Reading a nanobody interface with YgiN

The target is the quinol monooxygenase YgiN from Acidaminobacter: MIKVVSKNQVPTENIEAFKALAAKMVEETVKEDGCIDYALFEDESNPNVLVFVETWESKAHLEAHFQAPHFKLYVPQMGELRTDKELSILKTV

The starting binder is a nanobody (VHH): QVQLQESGGGLVQAGGSLRLSCAASGSISDIKASTWYRQAPGKQREWVATMFRSGEVHYASSVEGRFTLSRDNAKNTVYLQMNSLKPEDTAVYYCNLFGKKGSYWGQGTQVTVSS

Computed backbone of the complex, before any changes:
């Protein structure tokens, strides 16, 4: 089981566009083999921090996700809307 | 230091059309995304549409199919074509350009749609 936390710093003017792209990303990603959970969250006290929290069955499933058409389509566009990104790929202790 | 001037607003009857322009006064070579927002009296600012450097555009569901975002790179101008206008589209429309050095905003242009 792999947990992924993708924290994005998104300027106020880009928040709604980022959320629209994220919704399309979630819609396609939840259909993928090995996707257990995939959703976008907003930091409760900072709306400029938007966080993907993901659960994947295995690292191999996560690696297949990086090659998905929807990943290659939407992730670069979300990248144009943010100023920073922190990615954590986590295993159980 | 890019300055933006919106134009093309005004009064129009329901079902009509308007074309808004957002003209930049300086170099916009580092612009990553162009966005239109609108704000009706007493309401929060609402996202309308965003166009990426590639020319790909995403629209709010409330305007999709009626509004078209485009640009003229030679004139450093972004356009919002608004068709099939409704009284609910009445707002001040703002242009935002986002790039490496941050954001640039216009002062807004009023659109009023009468029934």
């Amino acid at each position: 089981m792999i947990k992924v936390v993708s924290k994005n710093q998104v300027p106020t003017e880009n928040i709604e566009a980022f959320k629209a792209l994220a919704a399309k990303m979630v819609e396609e990603t939840v259909k993928e083999d090995g996707c257990i959970d995939y959703a976008l969250f907003e930091d409760e006290s900072n709306p400029n921090v938007l966080v993907f929290v993901e659960t994947w069955e295995s690292k191999a499933h996560l690696e297949a996700h990086f090659q998905a058409p929807h990943f290659k389509l939407y992730v670069p566009q979300m990248g144009e809307l943010r100023t920073d990104k922190e990615l954590s790929i986590l295993k159980t202790v | 230091q890019v300055q933006l001037q919106e134009s093309g607003g005004g009064l129009v009857q329901a079902g009509g059309s308007l074309r808004l322009s957002c003209a930049a006064s300086g170099s916009i070579s580092d612009i990553k995304a162009s966005t239109w927002y609108r704000q009706a009296p007493g309401k929060q600012r609402e996202w309308v549409a965003t166009m990426f450097r590639s020319g790909e555009v995403h629209y709010a569901s409330s305007v999709e199919g009626r509004f078209t975002l485009s640009r003229d790179n030679a004139k450093n101008t972004v356009y919002l074509q608004m068709n099939s206008l409704k009284p609910e589209d009445t707002a001040v429309y703002y242009c935002n350009l986002f790039g490496k050095k941050g954001s640039y905003w216009g002062q807004g242009t009023q659109v009023t749609v009468s029934s």

The site is mostly helical. On the target, Pro11, Glu13 and Asn14 lead into a nonpolar patch of Ala17, Ala20 and Leu21, bordered by Lys24. A second stretch supplies Leu73, Tyr74, Gln77, Glu80 and Leu81. The nanobody meets this surface with its CDRs and framework.

Residues are numbered sequentially along each chain, without an antibody scheme. All structures here are computed, and every outcome is a prediction drawn from them rather than a measurement.

1. Threonine in place of Ser54, in CDR2, leaves predicted affinity about the same. Neither residue keeps a steady contact with the target, so the added methyl group probably has little to act on. The starting design remains the incumbent, the best so far, on which each candidate is built.

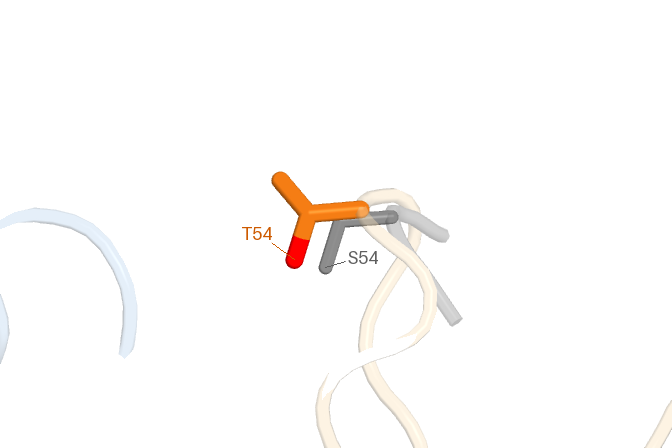
Threonine in place of Ser54, with no target residue near enough to draw; close-ups show old side chains in gray, new ones in orange and target residues in blue. Here and below, any dashes link polar atoms that lie close in one sampled model; the discussion ignores those that don't recur across predictions.

2. Tyrosine in place of Phe98, in CDR3, makes little difference to the modelled interaction. Both rings lie against the target's Pro11 and Asn14, and tyrosine also reaches Glu13. The hydroxyl seems tolerated, but the substitution is not kept.

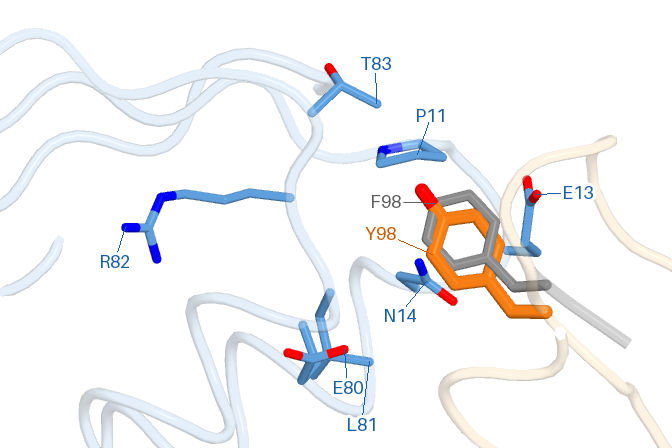
Tyrosine in place of Phe98, near the target's Pro11, Glu13 and Asn14.

3. With glycine in place of Phe98 and arginine in place of Ser103, both in CDR3, predicted affinity decreases sharply. The candidate cannot be placed reliably on the target. Glycine removes the ring that covered the target's Pro11 and Asn14, while arginine replaces a small hydrogen-bond partner of its Glu13. Either could be responsible.

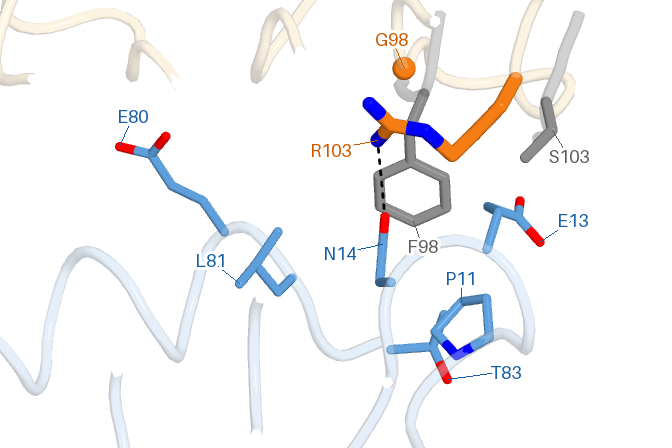
Glycine in place of Phe98 and arginine in place of Ser103, near the target's Pro11, Glu13 and Asn14.

4. Isoleucine in place of His58, in CDR2, is expected to help. Histidine touched the target's Leu21 and hydrogen-bonded to Lys24 and Gln77; isoleucine gives up those bonds and rests against Ala17 and Leu21. A branched hydrocarbon apparently suits this nonpolar patch better than a polar ring. This candidate becomes the incumbent.

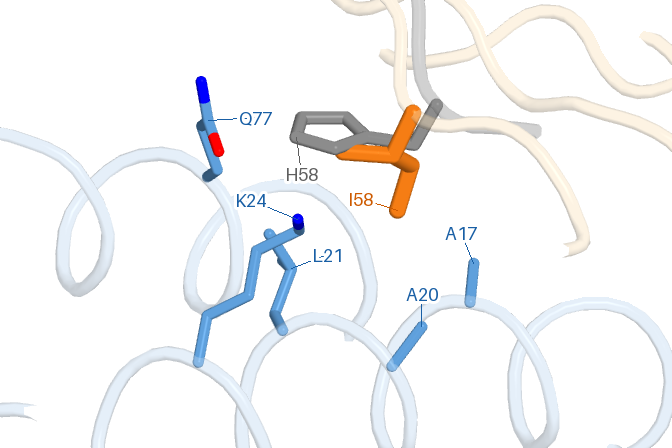
Isoleucine in place of His58, near the target's Ala17, Leu21, Lys24 and Gln77.

5. Proline in place of Asn96, in CDR3, makes the modelled interaction much weaker. Asparagine's contact with the target's Glu13 disappears, and the binder's Thr50, Phe98 and Ser103 lose their packing against Ala17, Leu81 and Glu13, respectively. Such scattered losses suggest that proline distorts the backbone at the base of the loop.

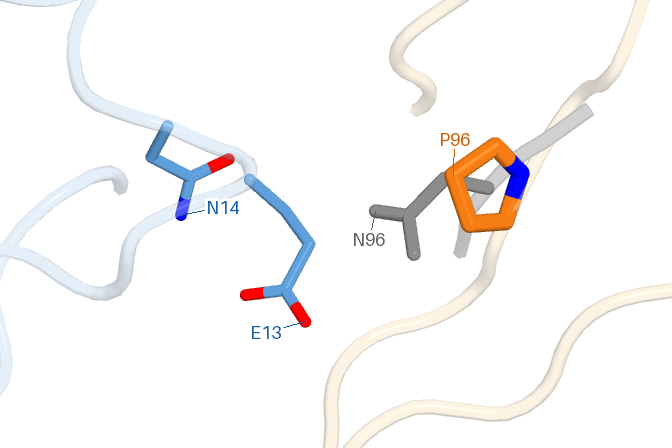
Proline in place of Asn96, near the target's Glu13 and Asn14.

6. Glutamine in place of Thr50, in CDR2, leaves the nanobody far less likely to bind, by the model. Threonine sat against the target's Ala17. A longer polar side chain may not fit there, though the candidate yields no dependable complex to confirm this.

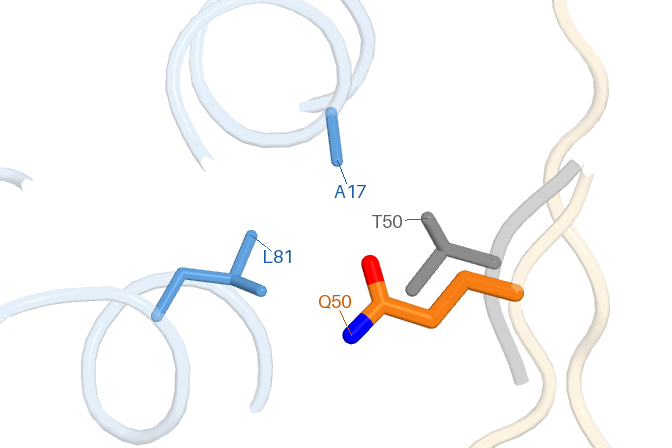
Glutamine in place of Thr50, near the target's Ala17 and Leu81.

7. With arginine in place of Lys32, in CDR1, and tyrosine in place of Phe98, predicted affinity increases. Lysine simply lay against the target's Glu80; arginine adds a salt bridge to it and hydrogen bonds to the backbone of Gly79 and Glu80. Tyrosine retains the target's Pro11 and Asn14 but here misses Leu81. Since tyrosine alone changed little earlier, arginine is the likelier contributor, although it is not tested separately. Both substitutions carry forward.

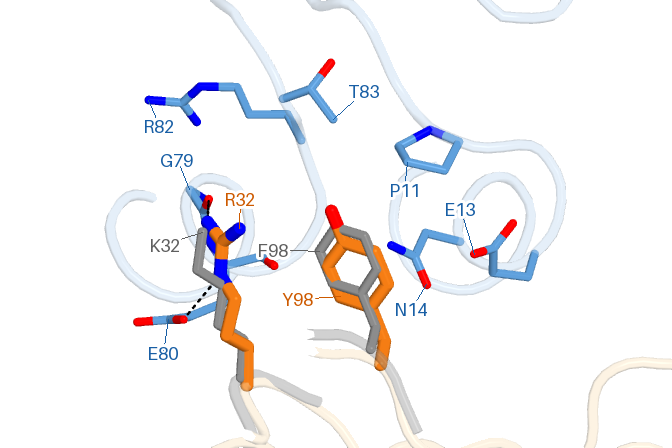
Arginine in place of Lys32 and tyrosine in place of Phe98, near the target's Pro11, Asn14, Gly79 and Glu80.

8. Glycine in place of Phe52 and leucine in place of Ile58, both in CDR2, are expected to hurt badly. No trustworthy binding geometry emerges. Phenylalanine had covered the target's Leu21, Gln77 and Leu81, and isoleucine its Ala17, Leu21 and Lys24. Deleting the ring is the more drastic chemistry, but the effects cannot be separated.

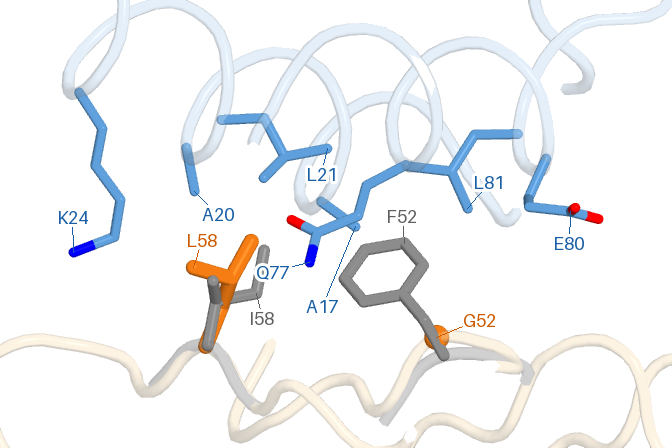
Glycine in place of Phe52 and leucine in place of Ile58, overlaid on the earlier pose near the target's Ala17, Leu21 and Leu81.

9. Tyrosine in place of Glu56, in CDR2, makes the modelled interaction much stronger. Glutamate only grazed the target's Leu73 and Gln77, whereas tyrosine settles against Leu21, Leu73, Tyr74 and Gln77. The ring probably buries a largely nonpolar surface that a carboxylate suits poorly. Among other shifts, the binder's Ser54 gains a hydrogen bond to Gln77, its Ile58 trades Ala17 for Ala20, and its Arg32 loses the bond to Gly79. This is the new incumbent.

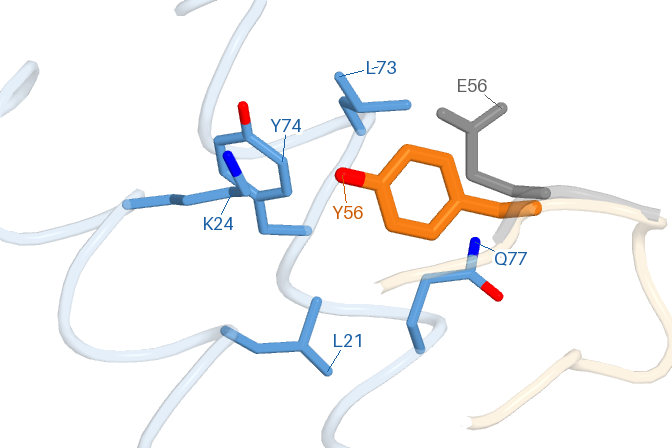
Tyrosine in place of Glu56, near the target's Leu21, Leu73, Tyr74 and Gln77.

10. With threonine in place of Ser54 and tyrosine in place of Ser103, predicted affinity decreases. Threonine preserves the hydrogen bond to the target's Gln77. Tyrosine spreads over the target's Pro11, Glu13 and Asn14, bonding to Asn14 instead of Glu13. Elsewhere the binder gains contacts around the target's Glu80, but its Tyr56 leaves Leu21, and its Tyr98 leaves Leu81, which it touches in the incumbent. The new contacts apparently do not repay those lost.

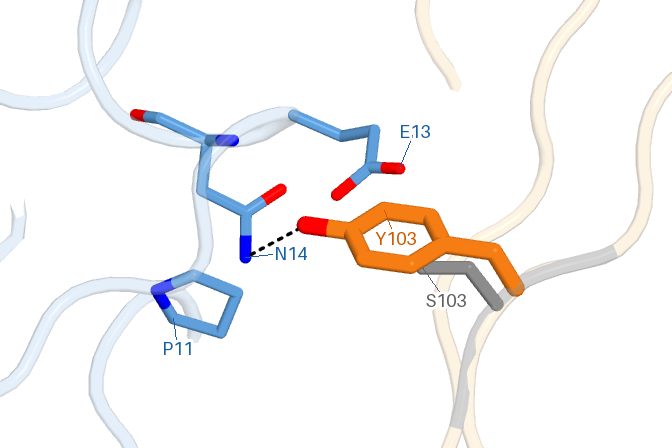
Tyrosine in place of Ser103, near the target's Pro11, Glu13 and Asn14.

11. Histidine in place of Phe52 and tyrosine in place of Arg53, both in CDR2, make binding far less likely, by the model. Histidine touches the target's Gln77 and Glu80 but gives up Leu21 and Leu81. Tyrosine leans on Glu80 without arginine's salt bridge. Lost nonpolar packing and lost charge pairing could each contribute.

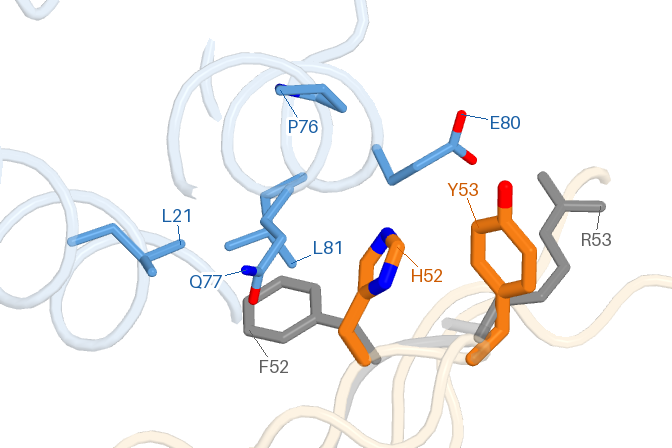
Histidine in place of Phe52 and tyrosine in place of Arg53, near the target's Leu21, Gln77, Glu80 and Leu81.

12. Isoleucine in place of Tyr98 greatly decreases predicted affinity. Tyrosine spanned the target's Pro11, Asn14 and Leu81; isoleucine reaches only Asn14. The binder's Trp105 also loses contact with the target's Glu13. Since phenylalanine served about as well as tyrosine, a broad ring seems to matter more here than hydrophobicity alone.

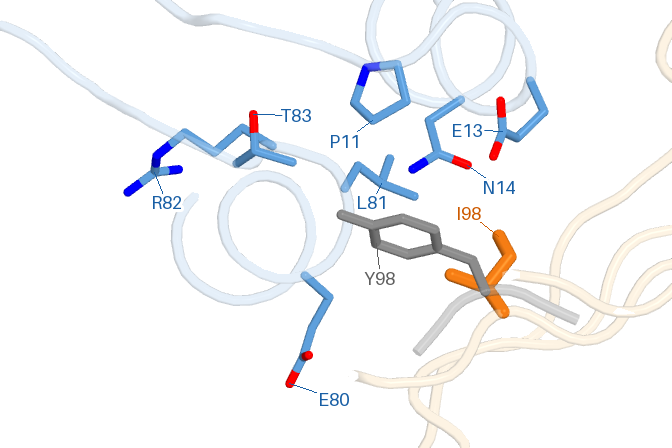
Isoleucine in place of Tyr98, near the target's Pro11, Asn14 and Leu81.

13. Asparagine in place of Arg32 and arginine in place of Tyr56 are expected to hurt severely. Asparagine touches the target's Glu80 and bonds to its backbone, but has no charge for a salt bridge. Of tyrosine's partners on the target, arginine keeps only Leu73. This candidate alone cannot show which loss matters more.

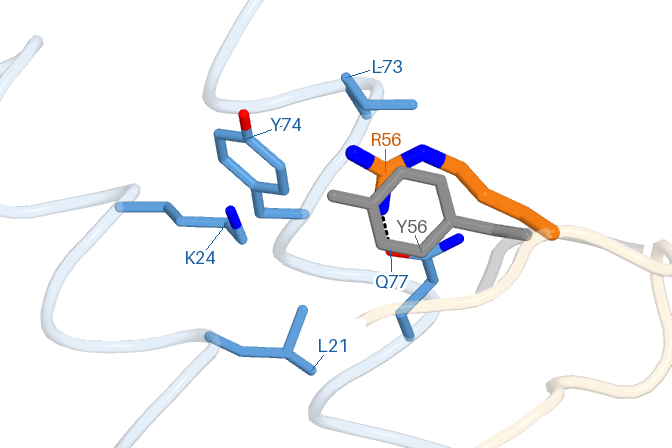
Arginine in place of Tyr56, near the target's Leu21, Leu73 and Tyr74.

14. With proline in place of Thr50 and aspartate in place of Ser103, the modelled interaction gets far weaker. The binding arrangement is too uncertain to read new contacts from. Proline may disturb the binder's backbone opposite the target's Ala17, and aspartate may repel the target's Glu13, to which serine was hydrogen-bonded.

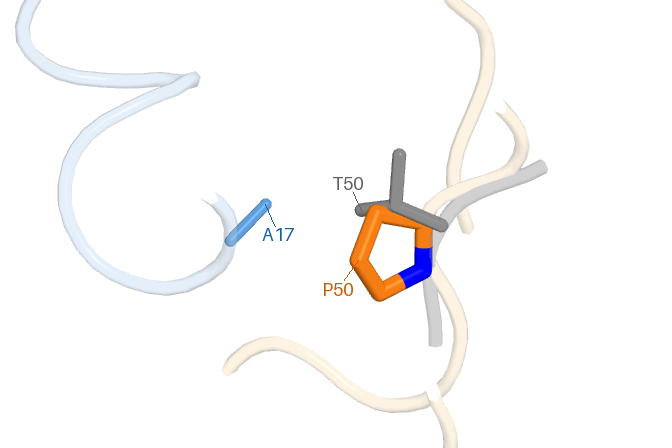
Proline in place of Thr50, overlaid on the earlier pose near the target's Ala17.

15. Arginine in place of Tyr56, now alone, decreases predicted affinity steeply. Arginine touches the target's Leu73 and Tyr74 but misses Leu21 and Gln77. The binder also loses Arg32's salt bridge and Ser54's hydrogen bond. This substitution could therefore account for candidate 13 by itself. Glutamate and arginine both fare much worse than tyrosine, suggesting that this surface prefers a ring to either charge.

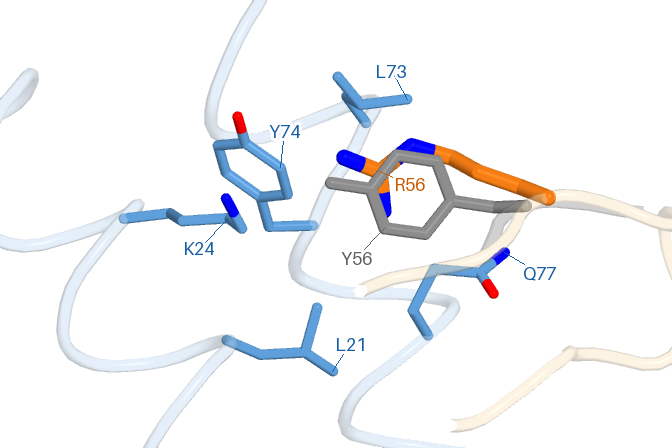
Arginine in place of Tyr56, near the target's Leu21, Leu73, Tyr74 and Gln77.

16. Aspartate in place of Tyr98 gives a candidate much less likely to bind, by the model. It hydrogen-bonds to the target's Asn14, but abandons Pro11 and Leu81 and brings a negative charge close to Glu13. Repulsion probably compounds the loss of the ring.

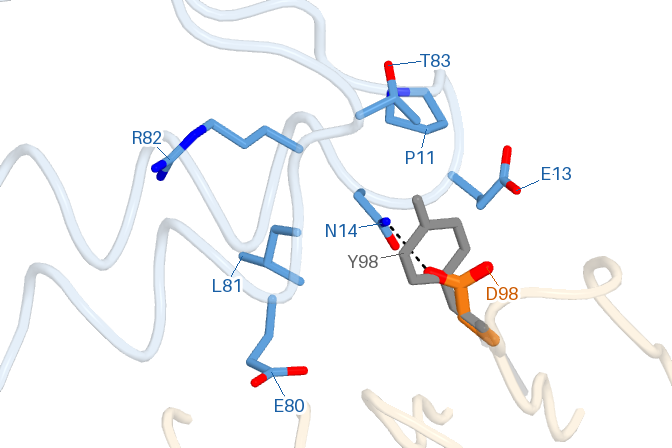
Aspartate in place of Tyr98, near the target's Pro11, Glu13 and Asn14.

17. Isoleucine in place of Ser54 and proline in place of Tyr98 weaken the modelled interaction greatly. Isoleucine meets the target's Gln77 without serine's hydrogen bond, and proline only brushes its Glu13 and Asn14. The binder's Tyr56 also loses the target's Leu21 and Gln77. The result fits the other ring removals at position 98, though isoleucine may share the blame.

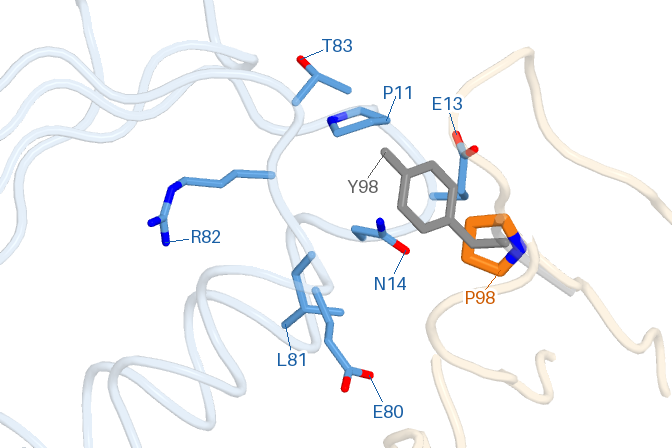
Proline in place of Tyr98, near the target's Pro11, Glu13, Asn14 and Leu81.

The best design overall is candidate 9, which carries Arg32, Tyr56, Ile58 and Tyr98. Its interface is modelled with confidence, and its predicted affinity is far above that of the start.

Its sequence is: QVQLQESGGGLVQAGGSLRLSCAASGSISDIRASTWYRQAPGKQREWVATMFRSGYVIYASSVEGRFTLSRDNAKNTVYLQMNSLKPEDTAVYYCNLYGKKGSYWGQGTQVTVSS

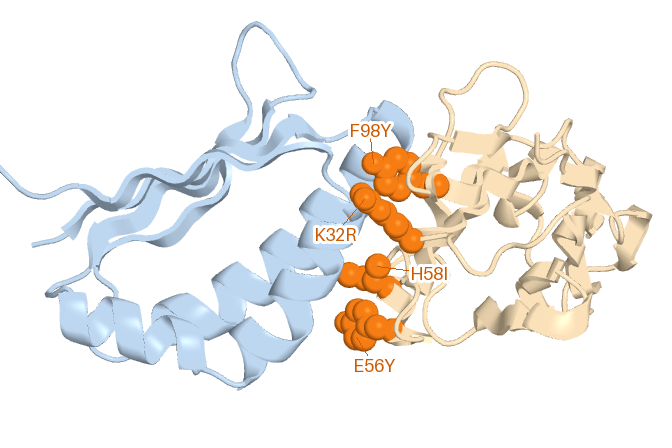
The final complex, with the target pale blue, the binder pale orange and the side chains that differ from the start as orange spheres.

For this target, the predictions favor aromatic rings at binder positions 52, 56 and 98. Phe52 covers the target's Leu21, Gln77 and Leu81, although it is never varied alone. Tyr56 covers Leu21, Leu73, Tyr74 and Gln77, and tyrosine or phenylalanine at 98 lies over Pro11 and Asn14. Opposite the target's alanine patch, they favor compact Thr50 and nonpolar Ile58 beside framework Trp47.

Around this core, the favored design meets the target's Glu80 with positively charged Arg32 and Arg53, and its Gln77 with a small hydroxyl side chain at 54. The target's Glu13 is held by the binder's Tyr37, Asn96, Ser103 and Trp105. The predictions argue against charge at 56, loss of the ring at 98, glutamine at 50 and proline at 96, and, from paired substitutions only, against bulky or charged residues at 103.